Target, a FliN-like C-terminal domain protein from Sulfurovum: MKAENQALRLERLMQKHQCHPEYEVCFPPVSVKKSALKKLTAGDLLLLGLEHMELQLLSKEDGCAKAVLSSYDKGMTIRITEHLKSPVKHVDSKKYKNLLISLGKLNSRVLEIGHTVETMQIDPEKVLLYAEEKLLAKGRLVTVDDEIAVEIKEVKEI

Starting minibinder, 65 residues: SPAEIRKVEIGGKTWYAASYRDYIFMISEEGEAKIIDKKDNIEVKNIKDEDVEFFLELAKEILGN

Structure prediction before any mutation:
């Protein structure tokens, strides 16, 4: 009797998750010199190597997409531009560490090319930088000489 | 002029930015300087002596001094 009710609860939870899948909204991986990362402090600028807000939407279970971000009167608009078989990844080297730069999470049922999502979940003032899945720093997006960059606001202790 | 100067707002301050080769050079209205290495994607903290003289000349040009 109780096991049947638990199964129904689980089914409902699974249906809710299927209706609102969650994606991590990230920039393509950025390679940064390891020696410079050791000296990272608040106020430092990190270049993303992008002139436009080109993003990847990542899910642990559902695959990947590319998107573009633009601002709108009430928030952000994300437009799906391409499906990916896997996320774009770079391998660390002797001198360089690859960072994952996240703008946060997005819930969306639709990941079709050309589909747009309006969201308030993405905030360019709240950027998270990860190395090897560990939070390294927090920052905000800025534009420097027509390039997208992150201004570091807080560095996490190692 | 080899450098196009752009105005940038960062941290509530106005900066003037110019690209030169593998660097972005920034100077604030208060005279603070930042140099970003475009090959390494990050701000440079230690500058070679030969590069210092170059960036000082660039700063004079930007500030009109």
């Amino acid at each position: 009797m109780k096991a049947e009710n638990q199964a129904l609860r689980l089914e409902r939870l699974m249906q809710k998750h299927q209706c609102h899948p969650e994606y991590e909204v990230c920039f393509p991986p950025v390679s940064v010199k390891k020696s410079a990362l050791k000296k990272l402090t608040a106020g430092d600028l990190l270049l993303l190597g992008l002139e436009h807000m080109e993003l990847q939407l990542l899910s642990k279970e559902d695959g990947c997409a590319k998107a573009v971000l633009s601002s709108y009167d009430k928030g952000m608009t994300i437009r799906i531009t391409e499906h990916l078989k896997s996320p774009v990844k770079h391998v660390d080297s002797k001198k360089y560490k690859n960072l994952l730069i996240s703008l946060g999470k997005l819930n969306s049922r639709v990941l079709e090319i050309g589909h747009t999502v309006e969201t308030m979940q993405i905030d360019p003032e709240k950027v998270l930088l990860y190395a090897e899945e560990k939070l390294l720093a927090k920052g905000r997006l800025v534009t420097v000489d027509d390039e997208i960059a992150v201004e570091i606001k807080e560095v996490k202790e190692i | 002029s080899p450098a196009e100067i752009r105005k940038v707002e960062i941290g509530g301050k106005t900066w003037y930015a110019a690209s030169y080769r593998d660097y972005i050079f920034m100077i604030s209205e208060e005279g603070e300087a930042k140099i970003i290495d475009k090959k390494d994607n990050i701000e440079v903290k230690n500058i070679k002596d030969e590069d210092v003289e170059f960036f000082l000349e660039l700063a004079k040009e930007i500030l009109g001094n």

The site centres on a hydrophobic patch of target strand residues: Leu45, Leu47, Val142 and Val144. The target's acidic Asp44, Asp145 and Asp146 border it, and the binder's fifth strand pairs with the backbone of target Leu45 and Leu47.

Every structure, gain and loss described here is computed, not measured. Each mutant makes edits to the best binder so far, called the template, and only an improvement replaces that template.

## Mutant 1

The edits are Arg6Lys, Gly11Ala, Met26Val and Lys45Thr. On the target, Arg6 pairs with Asp145 and Asp146, Gly11 grazes Glu151, Met26 covers Leu45, and Lys45 pairs with Asp44. Does predicted binding drop?

Yes, sharply, and no reliable pose emerges. Disturbing both charged flanks and the centre may be too much at once.

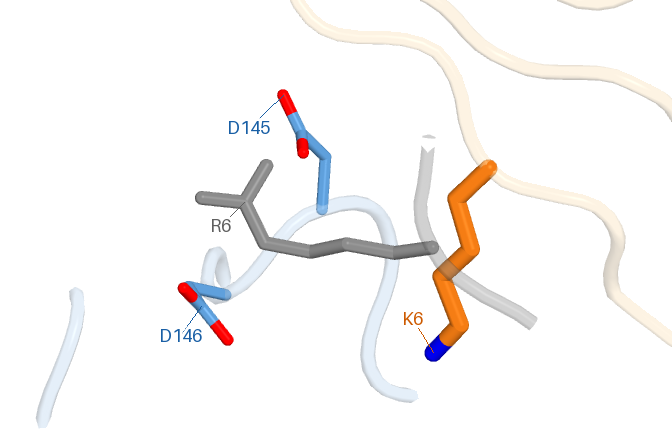
Arg6Lys overlaid on the template's pose, with the old side chain gray, the new one orange, and target Asp145 and Asp146 blue. Dashes in these pictures mark polar contacts in a single prediction; a bond that most other predictions lack is treated as absent in the text.

## Mutant 2

Might Ile27Val, Lys34Arg, Ile42Lys and Lys48Asp weaken binding? Lys34 hydrogen-bonds to target Gly43 and Ile42 rests against target Val32 and Ala36; the other two lack steady contacts.

Yes, much poorer binding is expected, with no dependable placement. A charge at the hydrophobic position 42 is one plausible cause.

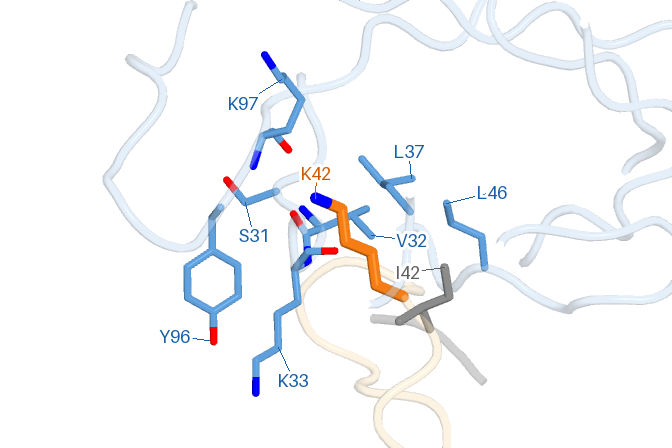
Ile42Lys overlaid on the template's pose, near target Val32, Lys33 and Leu46.

## Mutant 3

Is binding better with Lys34Thr, Ile36Ser, Lys38Trp and Ile42Trp? The old residues' target partners include Gly43, Leu45, Glu147 and Val32, respectively.

No, it is predicted to be far worse, and the pose is uncertain. Serine may give up hydrophobic cover while the tryptophans crowd the interface.

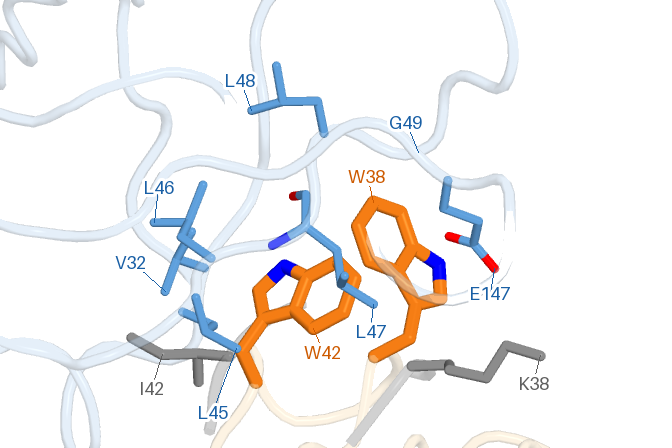
Ile42Trp and Lys38Trp overlaid on the template's pose, near target Val32, Leu47 and Glu147.

## Mutant 4

On the binder's fifth strand, Ile42 touches target Val32 and Ala36, while Glu43 lies near the like-charged target Asp44. Do Ile42Leu and Glu43Thr compromise binding?

They don't; they greatly strengthen predicted binding, and both are kept. Leu42 trades target Val32 for Leu40 and Leu46. Thr43 preserves the strand pairing and hydrogen-bonds to target Asp44. Better fit and relief of repulsion may both contribute.

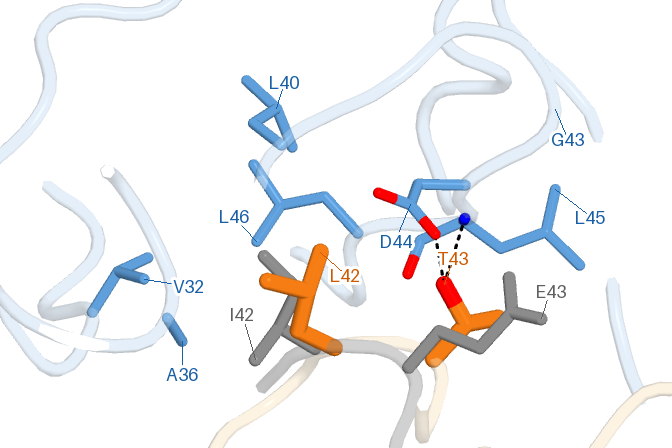
Ile42Leu and Glu43Thr beside target Leu40, Asp44 and Leu46.

## Mutant 5

Binder Asn41 pairs with target Leu47, and Lys45 engages target Lys39, Thr41 and Asp44. Suppose Asn41Arg and Lys45Arg are present: is this a poorer binder?

Yes, a poorer one is predicted. Arg41 adds backbone hydrogen bonds, but Arg45 keeps only the salt bridge to target Asp44. Losing the lysine's hydrogen bonds may outweigh the gains.

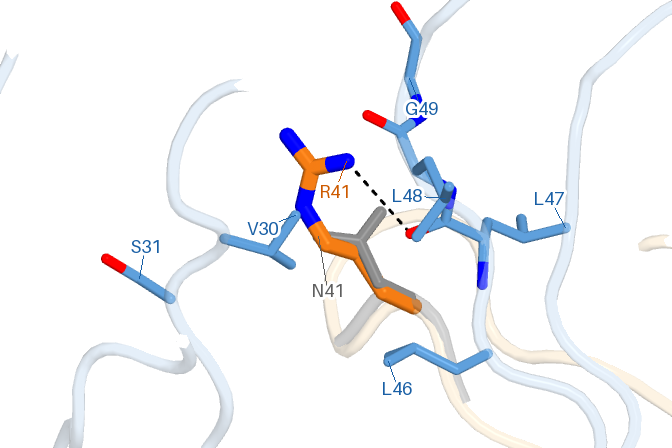
Asn41Arg beside target Val30, Leu47 and Leu48.

## Mutant 6

Binder Ile10 and Ile36 cover the hydrophobic patch, Asp40 forms a salt bridge with target Lys33, and Asn41 pairs with target Leu47. How does a mutant with Ile10Leu, Ile36Val, Asp40Asn and Asn41Lys stack up against the template?

It comes out ahead in predicted binding and becomes the template. Leu10 and Val36 keep the same partners, Lys41 reaches target Val30, and Asn40 gives up the salt bridge. That bridge seems dispensable, though no single edit can take the credit.

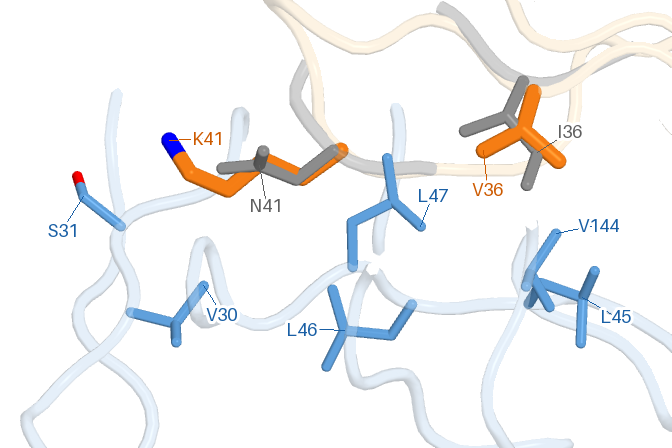
Asn41Lys and Ile36Val beside target Val30, Leu45 and Leu47.

## Mutant 7

Consider Arg6Asn, Lys34Asn, Lys41Asp and Leu42Trp, which replace residues touching target Asp145, Gly43, Leu47 and Leu46, respectively. Does binding drop?

Yes, predicted binding falls steeply, leaving no trustworthy pose. Lost salt bridges at position 6 and excess bulk at 42 are reasonable suspects.

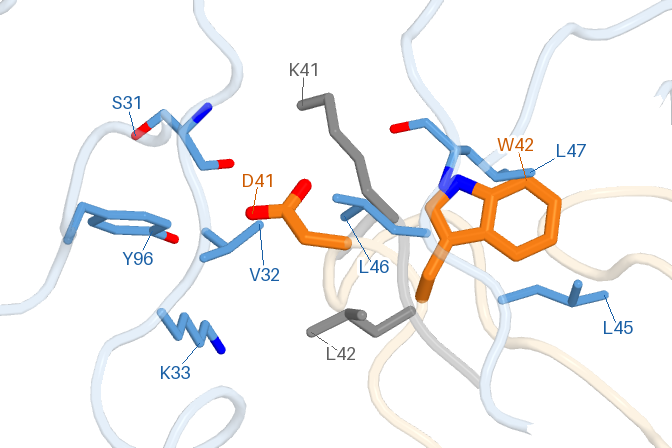
Leu42Trp and Lys41Asp overlaid on the template's pose, near target Val32, Leu46 and Leu47.

## Mutant 8

Might Ala33Val, in the fourth strand, and Ala59Arg, in the helix, weaken binding? Neither alanine steadily touches the target.

Yes, far poorer binding is expected. The new residues also lack steady contacts, yet binder Lys45 loses its hold on target Lys39 and Thr41. The larger side chains may act indirectly, by disturbing the binder's fold.

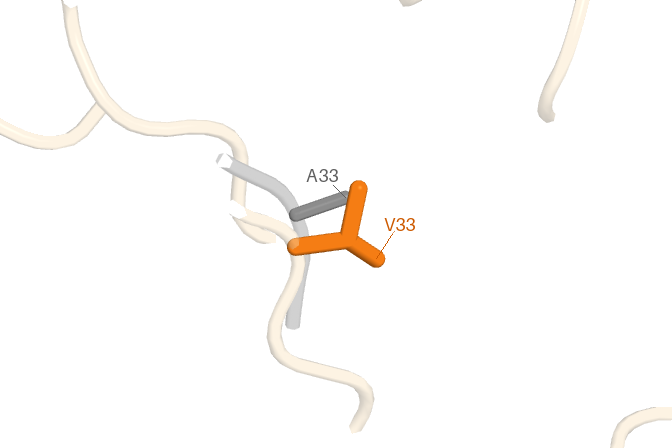
Ala33Val, with no target residue close enough to draw.

## Mutant 9

In the binder's first strand, Arg6 pairs with target Asp145 and Asp146, and Val8 grazes target Thr143 and Val144. Is binding better with Arg6His and Val8Leu?

No, it is computed to be much worse. His6 hydrogen-bonds to target Asp145 but forms neither salt bridge, and Leu8 adds no contact. A short, mostly neutral histidine probably suits this acidic loop poorly.

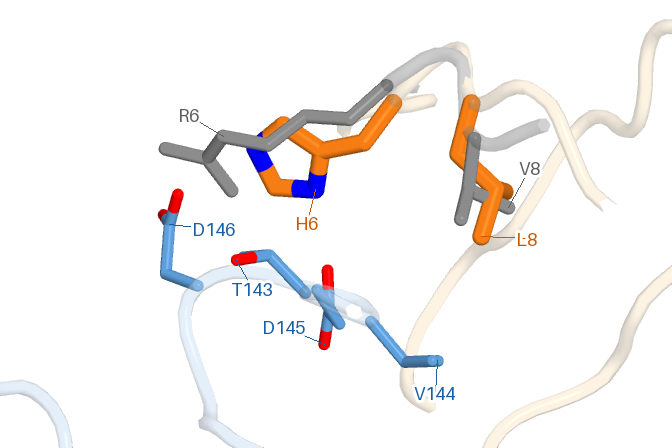
Arg6His and Val8Leu beside target Val144, Asp145 and Asp146.

## Mutant 10

In the binder's third strand, Tyr23 has no steady partner, while Met26 lies against target Leu45 and Val144. Do Tyr23Lys and Met26Leu compromise binding?

No, modelled binding improves, and both edits carry forward. Lys23 makes no lasting contact and Leu26 touches only target Leu45, so the contacts do not explain the gain.

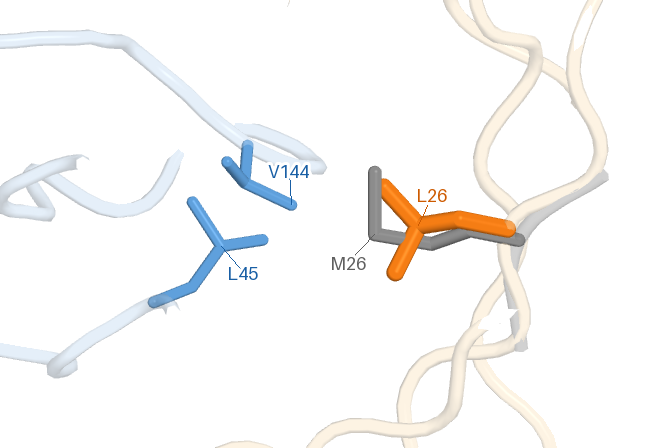
Met26Leu beside target Leu45 and Val144.

## Mutant 11

Binder Leu10 meets target Leu45, Val142 and Glu151, and Lys41 lies along target Leu47. Would reverting them, with Leu10Ile and Lys41Asn, make a poorer binder?

Yes, according to the prediction. Ile10 loses target Val142, while Asn41 keeps the lysine's contacts. At least one of Leu10 and Lys41 therefore appears useful.

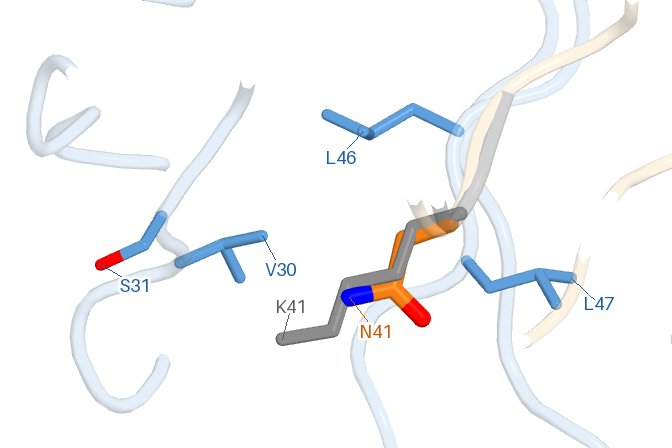
Lys41Asn beside target Val30 and Leu47.

## Mutant 12

Binder Arg6 and Lys45 hold the target's aspartates, Val8 skims the patch, and Lys41 touches target Leu47. How does a mutant with Arg6Met, Val8Met, Lys41Met and Lys45Ala compare with the template?

It falls far behind in predicted binding and cannot be placed reliably. Removing salt bridges on both flanks is a likely reason.

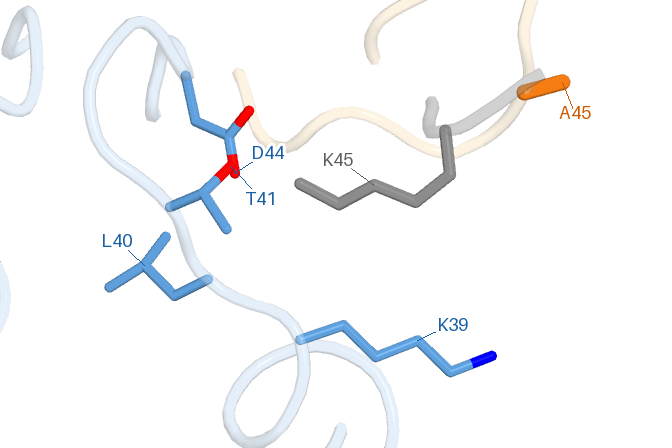
Lys45Ala overlaid on the template's pose, near target Lys39, Thr41 and Asp44.

## Mutant 13

Take Glu9Lys, Ser19Glu, Lys41Leu and Asp51Lys. The first three old residues hydrogen-bond to target Arg140, Asp145 and Leu47, respectively; Asp51 has no steady partner. Does binding drop?

Yes, heavily in the prediction, with no convincing pose. Glu19 may be repelled by target Asp145, although its effect is not isolated.

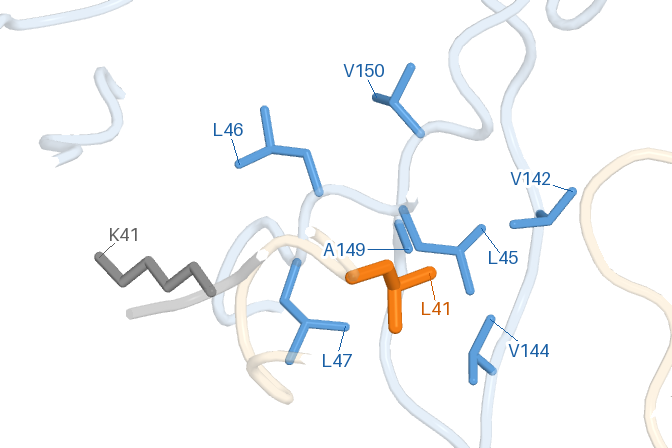
Lys41Leu overlaid on the template's pose, with target Leu45, Leu47 and Val144.

## Mutant 14

Might Leu10Tyr and Asp37Leu weaken binding? Leu10 sits against target Leu45, Val142 and Glu151, whereas Asp37 only brushes target Leu47.

Yes, much weaker binding is expected, and the pose is unresolved. Tyrosine may be too large for the space that leucine fills.

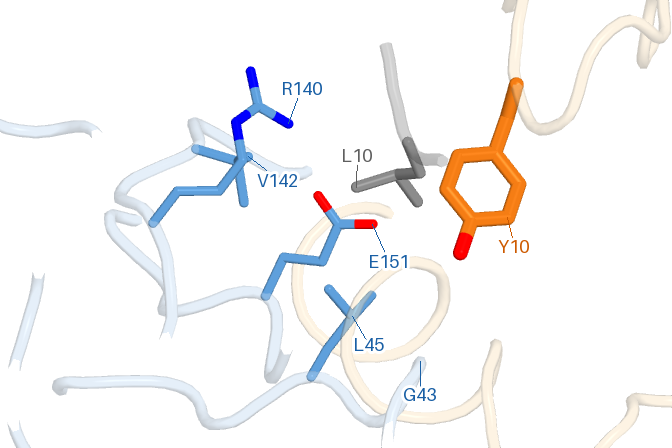
Leu10Tyr overlaid on the template's pose, near target Leu45, Val142 and Glu151.

## Mutant 15

Is binding better with Arg6Lys, Trp15Tyr, Asn40Asp and Lys41Asn? Arg6 bridges target Asp145 and Asp146, Trp15 lacks steady contacts, Asn40 grazes target Lys33, and Lys41 touches target Leu47.

No, it is predicted to be worse. Asp40 regains its salt bridge to target Lys33, but Lys6 forms one only with target Asp146. Arginine's broad charged tip may span the two aspartates better.

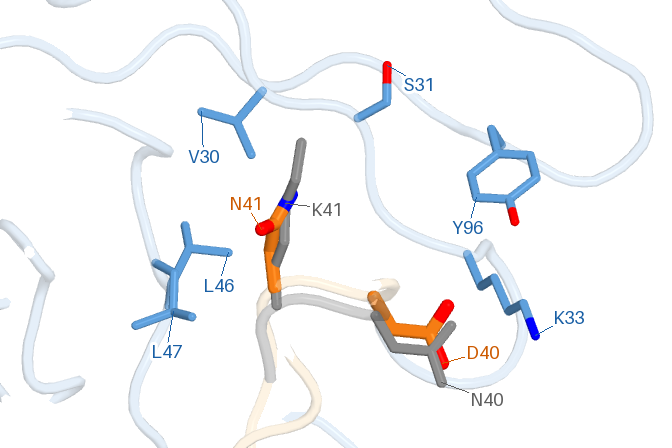
Lys41Asn and Asn40Asp beside target Lys33 and Leu47.

## Mutant 16

Do Leu10Ile, Asn40Asp, Lys41Asn and Leu42Ile compromise binding? Leu10 covers the patch, Asn40 and Lys41 lie by target Lys33 and Leu47, and Leu42 meets target Val32, Ala36 and Leu46.

Yes, predicted binding suffers badly. Ile10 and Asn41 keep the same partners and Asp40 restores its salt bridge, but Ile42 touches only target Ala36. Isoleucine, which branches nearer the backbone, may fit this recess less well.

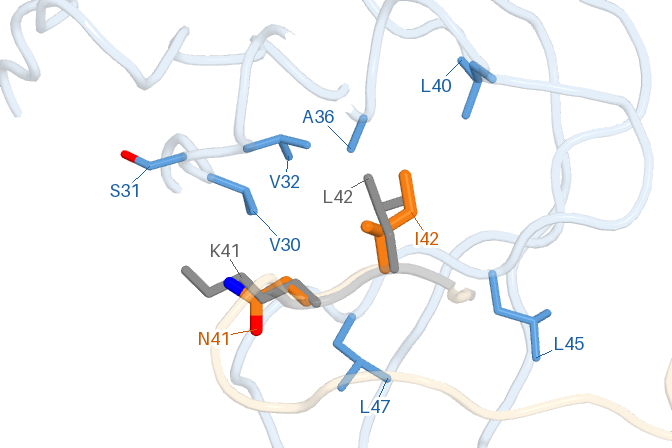
Leu42Ile and Lys41Asn beside target Val32, Ala36 and Leu47.

## What the predictions favor

Mutant 10 is the best design, with predicted binding far above that of the start. It carries Ile10Leu, Tyr23Lys, Met26Leu, Ile36Val, Asp40Asn, Asn41Lys, Ile42Leu and Glu43Thr.

Its sequence: SPAEIRKVELGGKTWYAASYRDKIFLISEEGEAKIVDKKNKLTVKNIKDEDVEFFLELAKEILGN

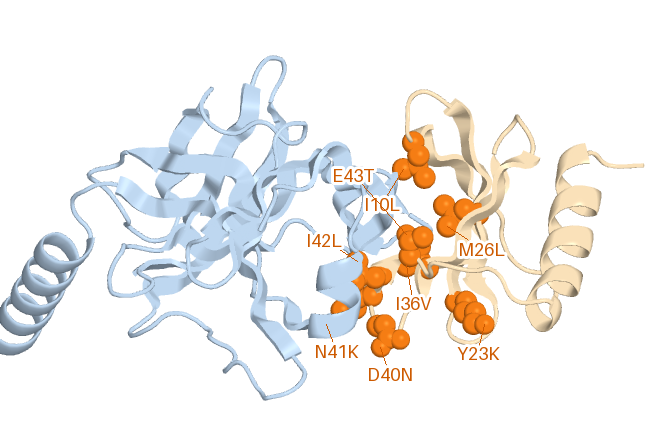
The final complex, with the target pale blue, the binder pale orange and the changed side chains as orange spheres.

The predictions favor a binder strand paired with target Leu45 and Leu47, bearing lysine at 41, leucine at 42 and a small, neutral threonine at 43. Medium-sized aliphatic side chains at binder positions 10, 24, 26 and 36 cover the hydrophobic patch. Around it, binder Arg6 and Ser19 engage the target's Asp145 loop, and binder Lys45 holds target Lys39, Thr41 and Asp44.

They disfavor aromatic bulk at binder positions 10 and 42, charge at 42, acids facing the target's aspartates, and replacing Arg6 or Lys45. Even enlarging alanines away from the interface can be costly. Because every mutant combines edits, each single-position preference remains an inference.